User: What surface does this minibinder cover on its target, a Nudix hydrolase domain-containing protein from Bacillales?

Target: MGQIVKQKVLAYITRKNEGKTELLVFSHKDHPQAGLQVPGGGVEDDELLIDALYREIEEETGLKRDELQLQGKLHKQMYYSEDRSKYYERNFFHLALKRPVENEWDYTVESDGKDDGLRFHFEWRPIEEASKLAADMDNAVDWLEQA

Starting binder: NWFYGSGLNITGEERRRILRANYDLLYKFLKYELKNAKLSKLERRLLKKIIRAMEKGGDKDKIIEAVFAFAVEREIDPVAILIKRYGPSAVLAN

Predicted structure:
């Protein structure tokens, strides 16, 4: 009998800037040692992956569904979290920004969960330089070049 | 450009254009899926909403976005599936 593995979604949000594709990444303002990350989070019970994706993006970045165009699903990874001592099914999605936004900004997470109030700093990285993200979050970056 | 499980290397914009050009075939495929696919309760609800919107003559661009949402949930490339079912000549001629 197989175990039910918890599901997570991760958002690769991209823009074109001077002919280059850039990926949205963030750091924790109060804990920069946590490293660079992409938006994402857990899928709730009775929630579609796509709905969780847009919910987490809005909670963590402030970007709304109508500001993003879904390009597709890049990859699915079975990821072991050492902190939690368990596996997660991580689902990586590609979304393209539909309107210009700032080159960097700060955002305070607005959620009903434990992450409410966390302060994030957002910036853009060329996809060629988007390696070495925290927690193997750059696992699917190579698929962006094919997407 | 990449859609999980697909062999097609085309952009999301190109996928949308192809789906719009093949809207009647897309409708036929989605009706087939509703009848024959093993869908979760949430997936079935989403698919029914899409089909109803198509039948009522809803906004094609919004409907195609919902098809993308359904497709990623199902881990299928809607363009690749149309090609497989109806042939590349029928789907890519436009």
């Amino acid at each position: 009998m197989g175990q039910i593995v918890k599901q997570k979604v991760l958002a690769y949000i991209t823009r074109k800037n001077e002919g280059k594709t850039e990926l949205l990444v963030f750091s924790h303002k109060d804990h920069p040692q946590a490293g660079l990350q992409v938006p994402g989070g857990g899928v709730e019970d009775d929630e579609l992956l796509i709905d969780a994706l847009y919910r987490e993006i809005e909670e963590e970045t402030g970007l709304k569904r109508d500001e993003l165009q879904l390009q597709g699903k890049l990859h699915k990874q079975m990821y072991y979290s050492e902190d939690r001592s368990k596996y997660y099914e991580r689902n990586f999605f590609h979304l393209a920004l539909k309107r210009p936004v700032e080159n960097e900004w700060d955002y305070t997470v607005e959620s009903d969960g434990k992450d409410d109030g966390l302060r994030f700093h957002f910036e853009w990285r060329p996809i060629e330089e988007a390696s070495k993200l925290a927690a193997d979050m750059d696992n699917a970056v190579d698929w962006l070049e094919q997407a | 450009n990449w859609f999980y499980g697909s062999g097609l290397n085309i952009t999301g914009e190109e996928r949308r254009r192809i789906l719009r050009a093949n809207y009647d075939l897309l409708y036929k495929f989605l009706k087939y899926e509703l009848k024959n696919a093993k869908l979760s309760k949430l997936e079935r609800r989403l698919l029914k909403k899409i089909i109803r919107a198509m039948e009522k003559g809803g906004d094609k661009d919004k409907i195609i976005e919902a098809v993308f949402a359904f497709a990623v949930e199902r881990e299928i490339d809607p363009v690749a599936i149309l090609i497989k079912r109806y042939g590349p000549s029928a789907v890519l001629a436009n």

Expert: It lies across the target's strands, around Q69 to K76 and F93, and reaches a neighboring loop and helix at D46 to I50. The surface mixes hydrophobic side chains, charges and accessible backbone groups. All structures and outcomes here are computed predictions, unconfirmed by experiment.

User: Binder E65 hydrogen-bonds to target Q69. So if I introduce E65->I, does binding go down?

Expert: Yes, predicted binding drops, so the starting design remains the current lead. I65 only grazes target R65, and binder R16 loses its hydrogen bond to the target's L70 backbone. A hydrophobic side chain probably suits these polar surroundings poorly.

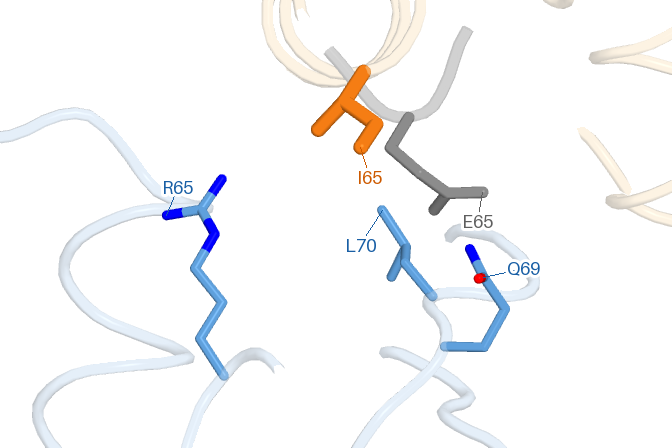
E65->I near target R65, Q69 and L70, with the old side chain gray, the new one orange and target residues blue. Here and below, any dashes link polar atoms that lie close in one sampled model; the description keeps to bonds found in a majority of the models.

User: Binder N9, in a loop, brushes target Q146. True or false: N9->H changes binding very little.

Expert: True, as modelled, and the mutation is not kept. H9 finds no lasting contact, suggesting that this position contributes little.

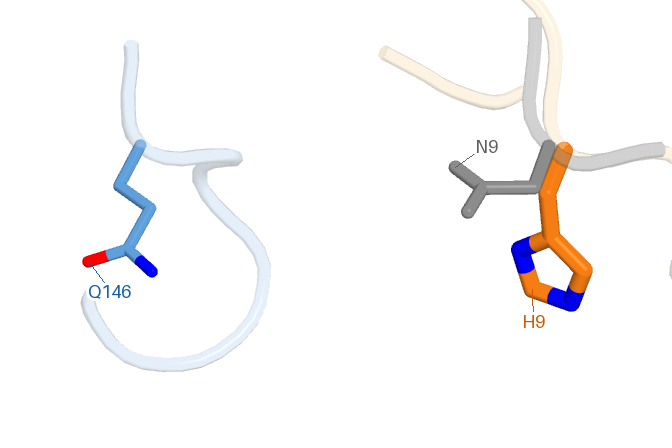
N9->H near target Q146.

User: Binder A69, in helix 3, rests against target I50. Should I expect A69->E to leave binding intact, or change it?

Expert: Expect a change for the better; this becomes the current lead. E69 keeps the I50 contact and adds a salt bridge to target R65, the likely source of the gain. Elsewhere, binder Y4 settles against target W143, and binder E75 against target K73.

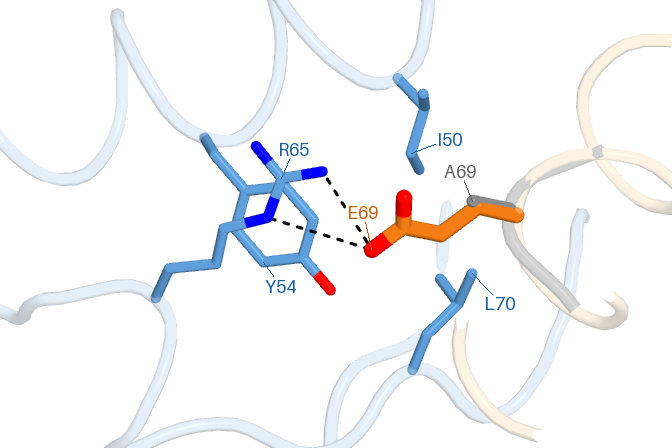
A69->E near target I50, Y54, R65 and L70.

User: Binder E65 still bonds to target Q69. If I shorten it with E65->D, does binding go down?

Expert: No, it holds steady in the prediction, and E65 stays. D65 hardly reaches Q69, and binder E75 fits less closely against target K73. Polarity at position 65 may matter more than that particular hydrogen bond.

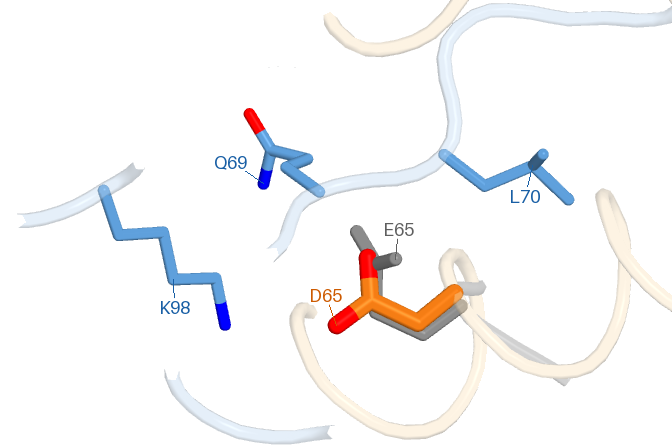
E65->D near target Q69, L70 and K98.

User: Binder A90, in helix 5, has no stable target contact. True or false: A90->K makes little difference.

Expert: True, by prediction, so the current lead stands. K90 also lacks a partner, apparently lying too far from the target.

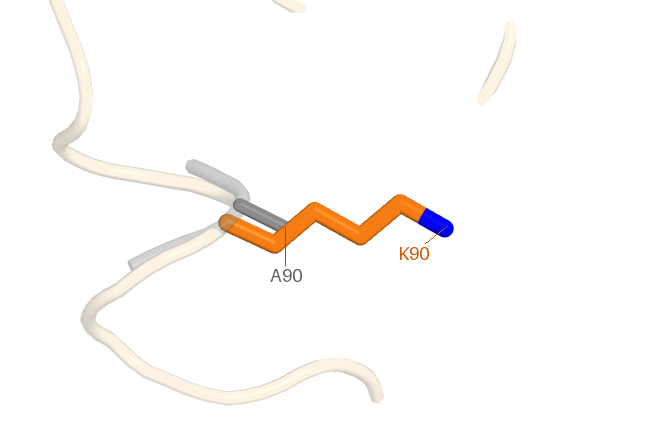
A90->K, with no target residue close enough to draw.

User: Binder Y4 touches target L74 and W143 and hydrogen-bonds to H94, while binder E69 meets target I50 and R65. Should I expect Y4->S with E69->Y to leave binding intact, or change it?

Expert: Expect a change for the worse; neither is kept. S4 only skims target K73. Y69 lies against target I50, Y54 and L70 but forms no salt bridge. Losing either the ring at 4 or the charge at 69 could be responsible; this trial cannot separate them.

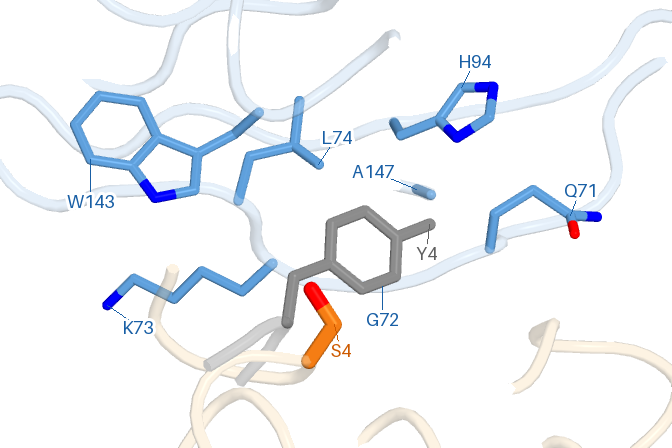
Y4->S near target K73, L74, H94 and W143.

User: Binder E73, in helix 3, touches target L48 and L49 and hydrogen-bonds to the backbone of L49 and I50. If I introduce E73->F, does binding go down?

Expert: Yes, predicted binding drops sharply, and E73 stays. F73 still touches both leucines, but the hydrogen bonds vanish, and binder L42 and L46 lose contacts nearby. A carboxylate can accept bonds from the exposed backbone NH groups at the start of a helix, so E73 probably supplies an anchor that a phenyl ring cannot.

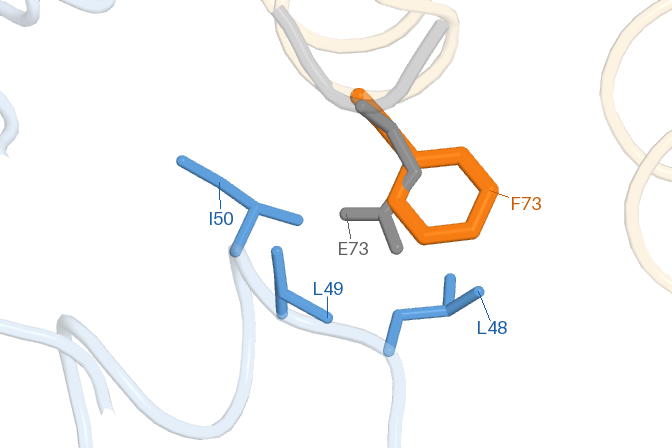
E73->F near target L48, L49 and I50.

User: Binder E13, in helix 1, has no regular partner, and binder E65 bonds to target Q69. True or false: E13->D with E65->D changes binding very little.

Expert: True, as computed, and the pair is set aside. Both aspartates brush target Q69, and D13 also brushes Q71. Binder F68 gains contacts while Y4 and L46 lose some, so the shifts may cancel.

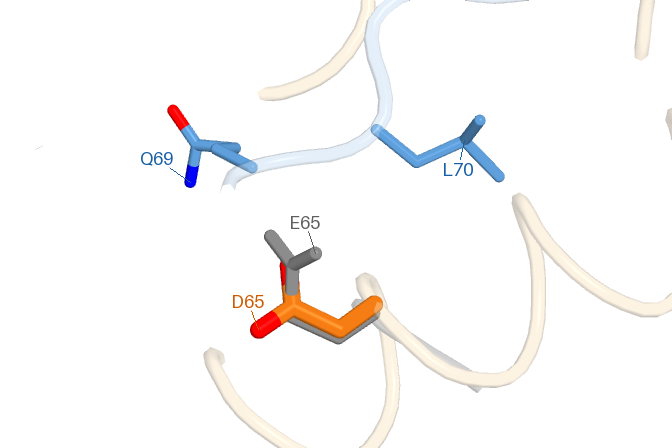
E65->D near target Q69 and L70.

User: Binder L46, in helix 2, leans on target L48, while binder E13 remains unengaged. Should E13->D with L46->F leave binding intact, or change it?

Expert: Change it, for the better, in the prediction. Both enter the current lead. F46 rests on target L48, D13 grazes Q69, and binder F68 gains contact with target L70 and Q71. The larger ring may cover L48 better, although neither mutation is tested alone.

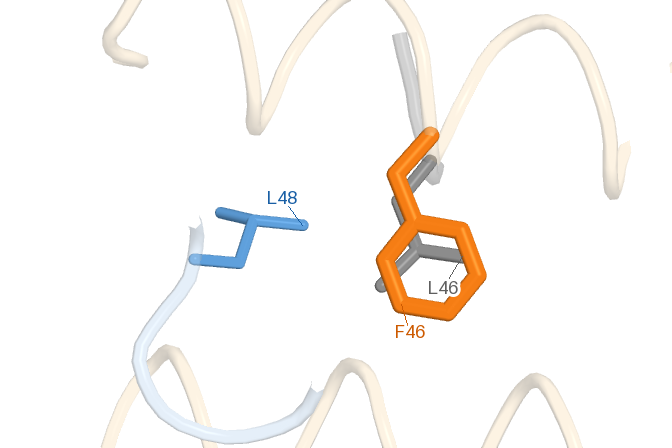
L46->F near target L48.

User: At the binder's N-terminus, N1 brushes target A147, and W2 lies against target K73, L74 and W143. If I introduce N1->S and W2->F, does binding go down?

Expert: No, modelled binding holds steady, and neither is kept. S1 has no consistent partner. F2 meets target Q71, L74, H94 and A147 and forms a backbone hydrogen bond with K73. This loop seems able to adopt comparable arrangements.

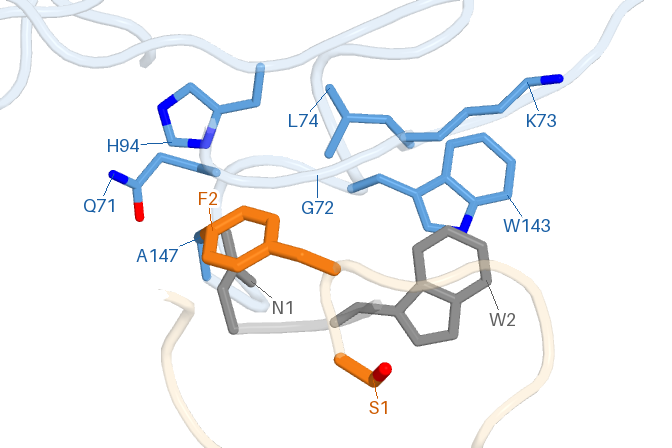
W2->F and N1->S near target Q71, K73, L74, H94, W143 and A147.

User: Binder E69 touches target I50 and pairs with R65. True or false: compared with the current lead, E69->W changes binding very little.

Expert: False; predicted binding deteriorates, so E69 stays. W69 contacts target I50, Y54, R65 and L70 and hydrogen-bonds to Y54. However, the salt bridge disappears, and binder F68 loses its hold on target L70 and Q71. As with tyrosine here, aromatic bulk seems a poor exchange for complementary charge.

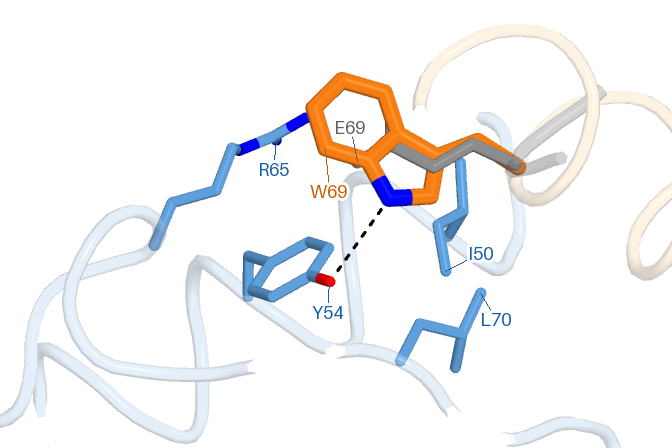
E69->W near target I50, Y54, R65 and L70.

User: Binder Y4 now shares a backbone hydrogen bond with target K73. Should I expect Y4->F to leave binding intact, or change it?

Expert: Expect it to stay intact; the current lead is unchanged. F4 only skims target K73, and binder W2 loses contact with that lysine. The hydroxyl appears dispensable, though the contacts don't explain why these losses cost so little.

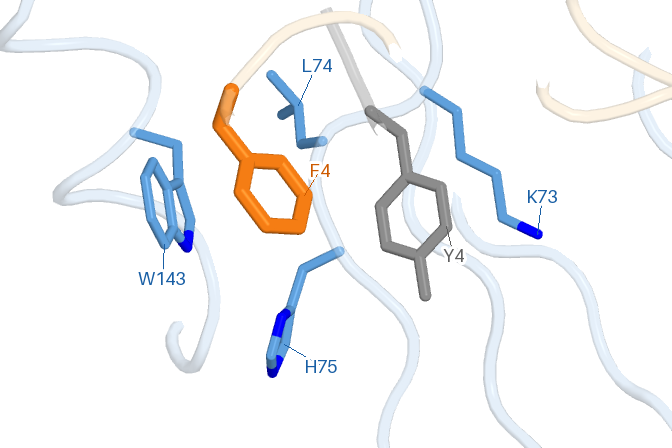
Y4->F near target K73, L74, H75 and W143, with the old binder laid onto the new pose.

User: Binder W2 touches target K73, L74 and W143, and binder Y4 bonds to the K73 backbone. If I combine W2->F and Y4->F, does binding go down?

Expert: No, it is predicted to hold steady, and neither is adopted. F2 has no settled contact and F4 scarcely reaches K73, which suggests that the main anchors lie elsewhere.

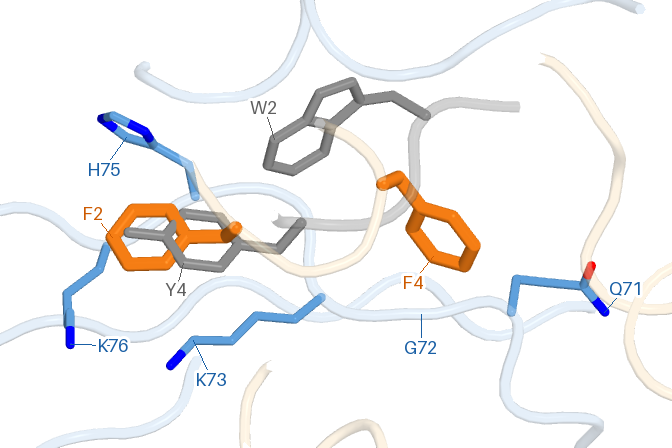
W2->F and Y4->F near target Q71, G72, K73, H75 and K76, with the old binder laid onto the new pose.

User: Binder N1 brushes target A147. Binder R16, in helix 1, touches target Q69 and bonds to the L70 backbone. True or false: N1->S with R16->L changes binding very little.

Expert: False; predicted binding improves, and both join the current lead. S1 hydrogen-bonds to target H94. L16 keeps the Q69 contact without the backbone bond, while binder D13 and the G12 backbone gain hydrogen bonds to target Q71. These new bonds may explain the gain, but neither mutation can take sole credit.

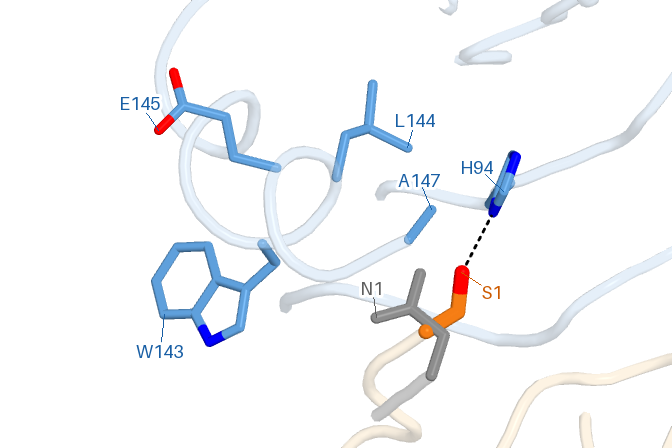
N1->S near target H94, W143 and A147.

User: Binder L16 touches target Q69, and binder F68, in helix 3, covers target L70, Q71 and G72. Should L16->F with F68->W leave binding intact, or change it?

Expert: Change it, for the worse, as modelled, so both are dropped. F16 only grazes Q69. W68 touches L70 and Q71 and bonds to their backbone, but binder G12 and D13 lose their bonds to Q71, and binder F3 leaves target G72. The added bulk may crowd this strand.

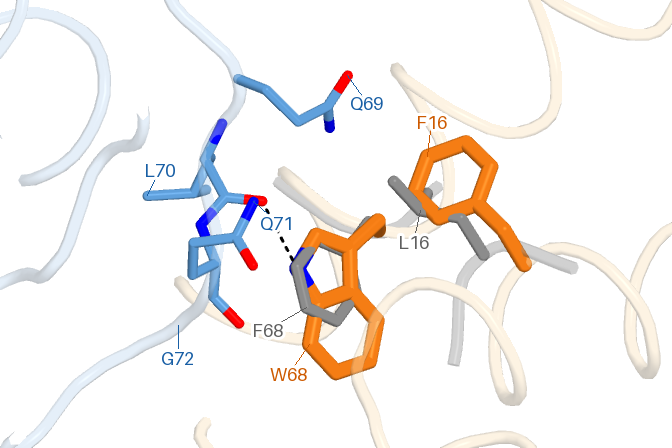
F68->W and L16->F near target Q69, L70, Q71 and G72.

User: Binder E43, in helix 2, skims target L48, and binder E65 now forms a salt bridge with target K98. If I introduce E43->P and E65->R, does binding go down?

Expert: No, computed binding holds steady, and the current lead stands. P43 nestles against L48. The new arginine hydrogen-bonds to target Y54 and the backbone of target R65 and L68, but sits near the positive charges of target R65 and K98. Repulsion may offset the added contacts.

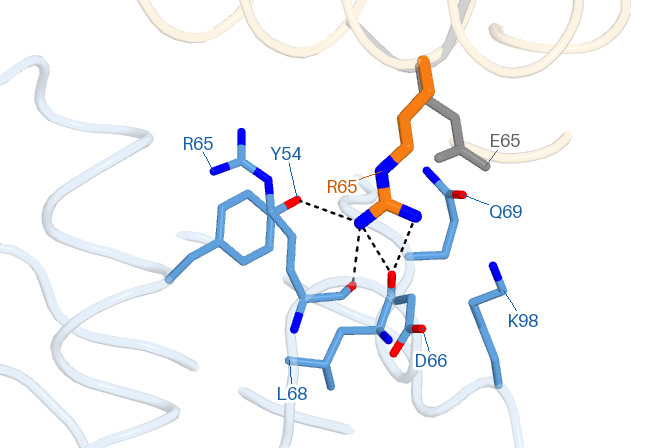
E65->R near target Y54, R65, L68 and K98.

User: Binder E73 bonds to the backbone of target L49 and I50, and binder E75, in a loop, forms salt bridges with target K73 and K76. True or false: E73->F with E75->W changes binding very little.

Expert: False; predicted binding deteriorates severely, and neither is kept. The binder cannot be placed reliably, so its new contacts are unknown. Removing both carboxylates probably strips away anchoring, but E73->F is already very damaging alone, leaving the cost of E75->W uncertain.

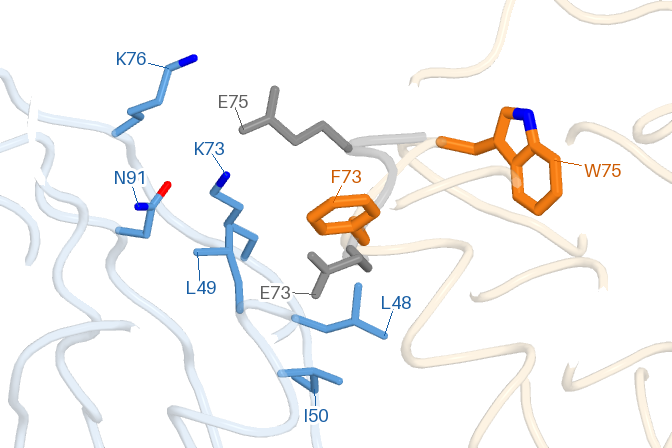
E73->F and E75->W near target L48, L49, I50, K73 and K76.

User: Which design comes out best overall?

Expert: The one carrying N1->S, E13->D, R16->L, L46->F and A69->E. It is predicted to bind far better than the start, with a confidently modelled interface.

Final binder: SWFYGSGLNITGDERLRILRANYDLLYKFLKYELKNAKLSKLERRFLKKIIRAMEKGGDKDKIIEAVFEFAVEREIDPVAILIKRYGPSAVLAN

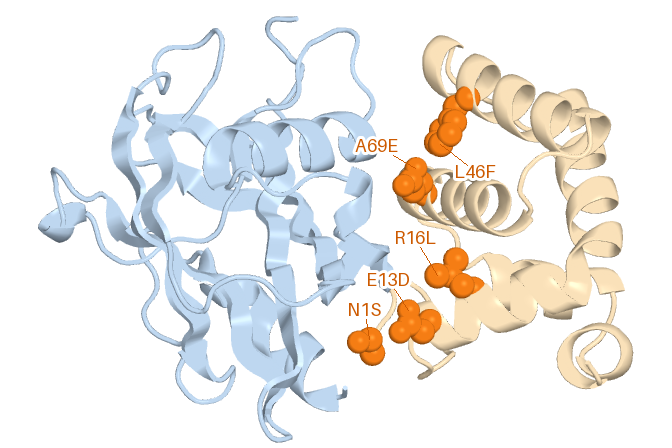
The final complex, with the target pale blue, the binder pale orange and side chains that differ from the start as orange spheres.

User: What does this target want from a binder?

Expert: The predictions favor well-placed acidic groups around a hydrophobic center. The clearest cases are binder E73, bonding to the backbone of target L49 and I50, and binder E69, pairing with target R65. Binder E75 complements target K73 and K76, though it is never tested alone.

In the center, binder F68 and V72 cover target L70 and G72, with V72 also reaching F93. Hydrophobic binder L42 and F46 cover target L48. Small polar S1 and D13 bond to target H94 and Q71, respectively, and a medium-sized L16 fits against target Q69, although support for these three and F46 comes from paired mutations.

Binder position 65 appears to accept various polar side chains, positions 2 and 4 tolerate phenylalanine, and the substitutions at 9 and 90 matter little. The predictions argue against isoleucine at 65, enlarging 16 and 68 together, and trading the glutamate at 69 or, above all, 73 for an aromatic ring.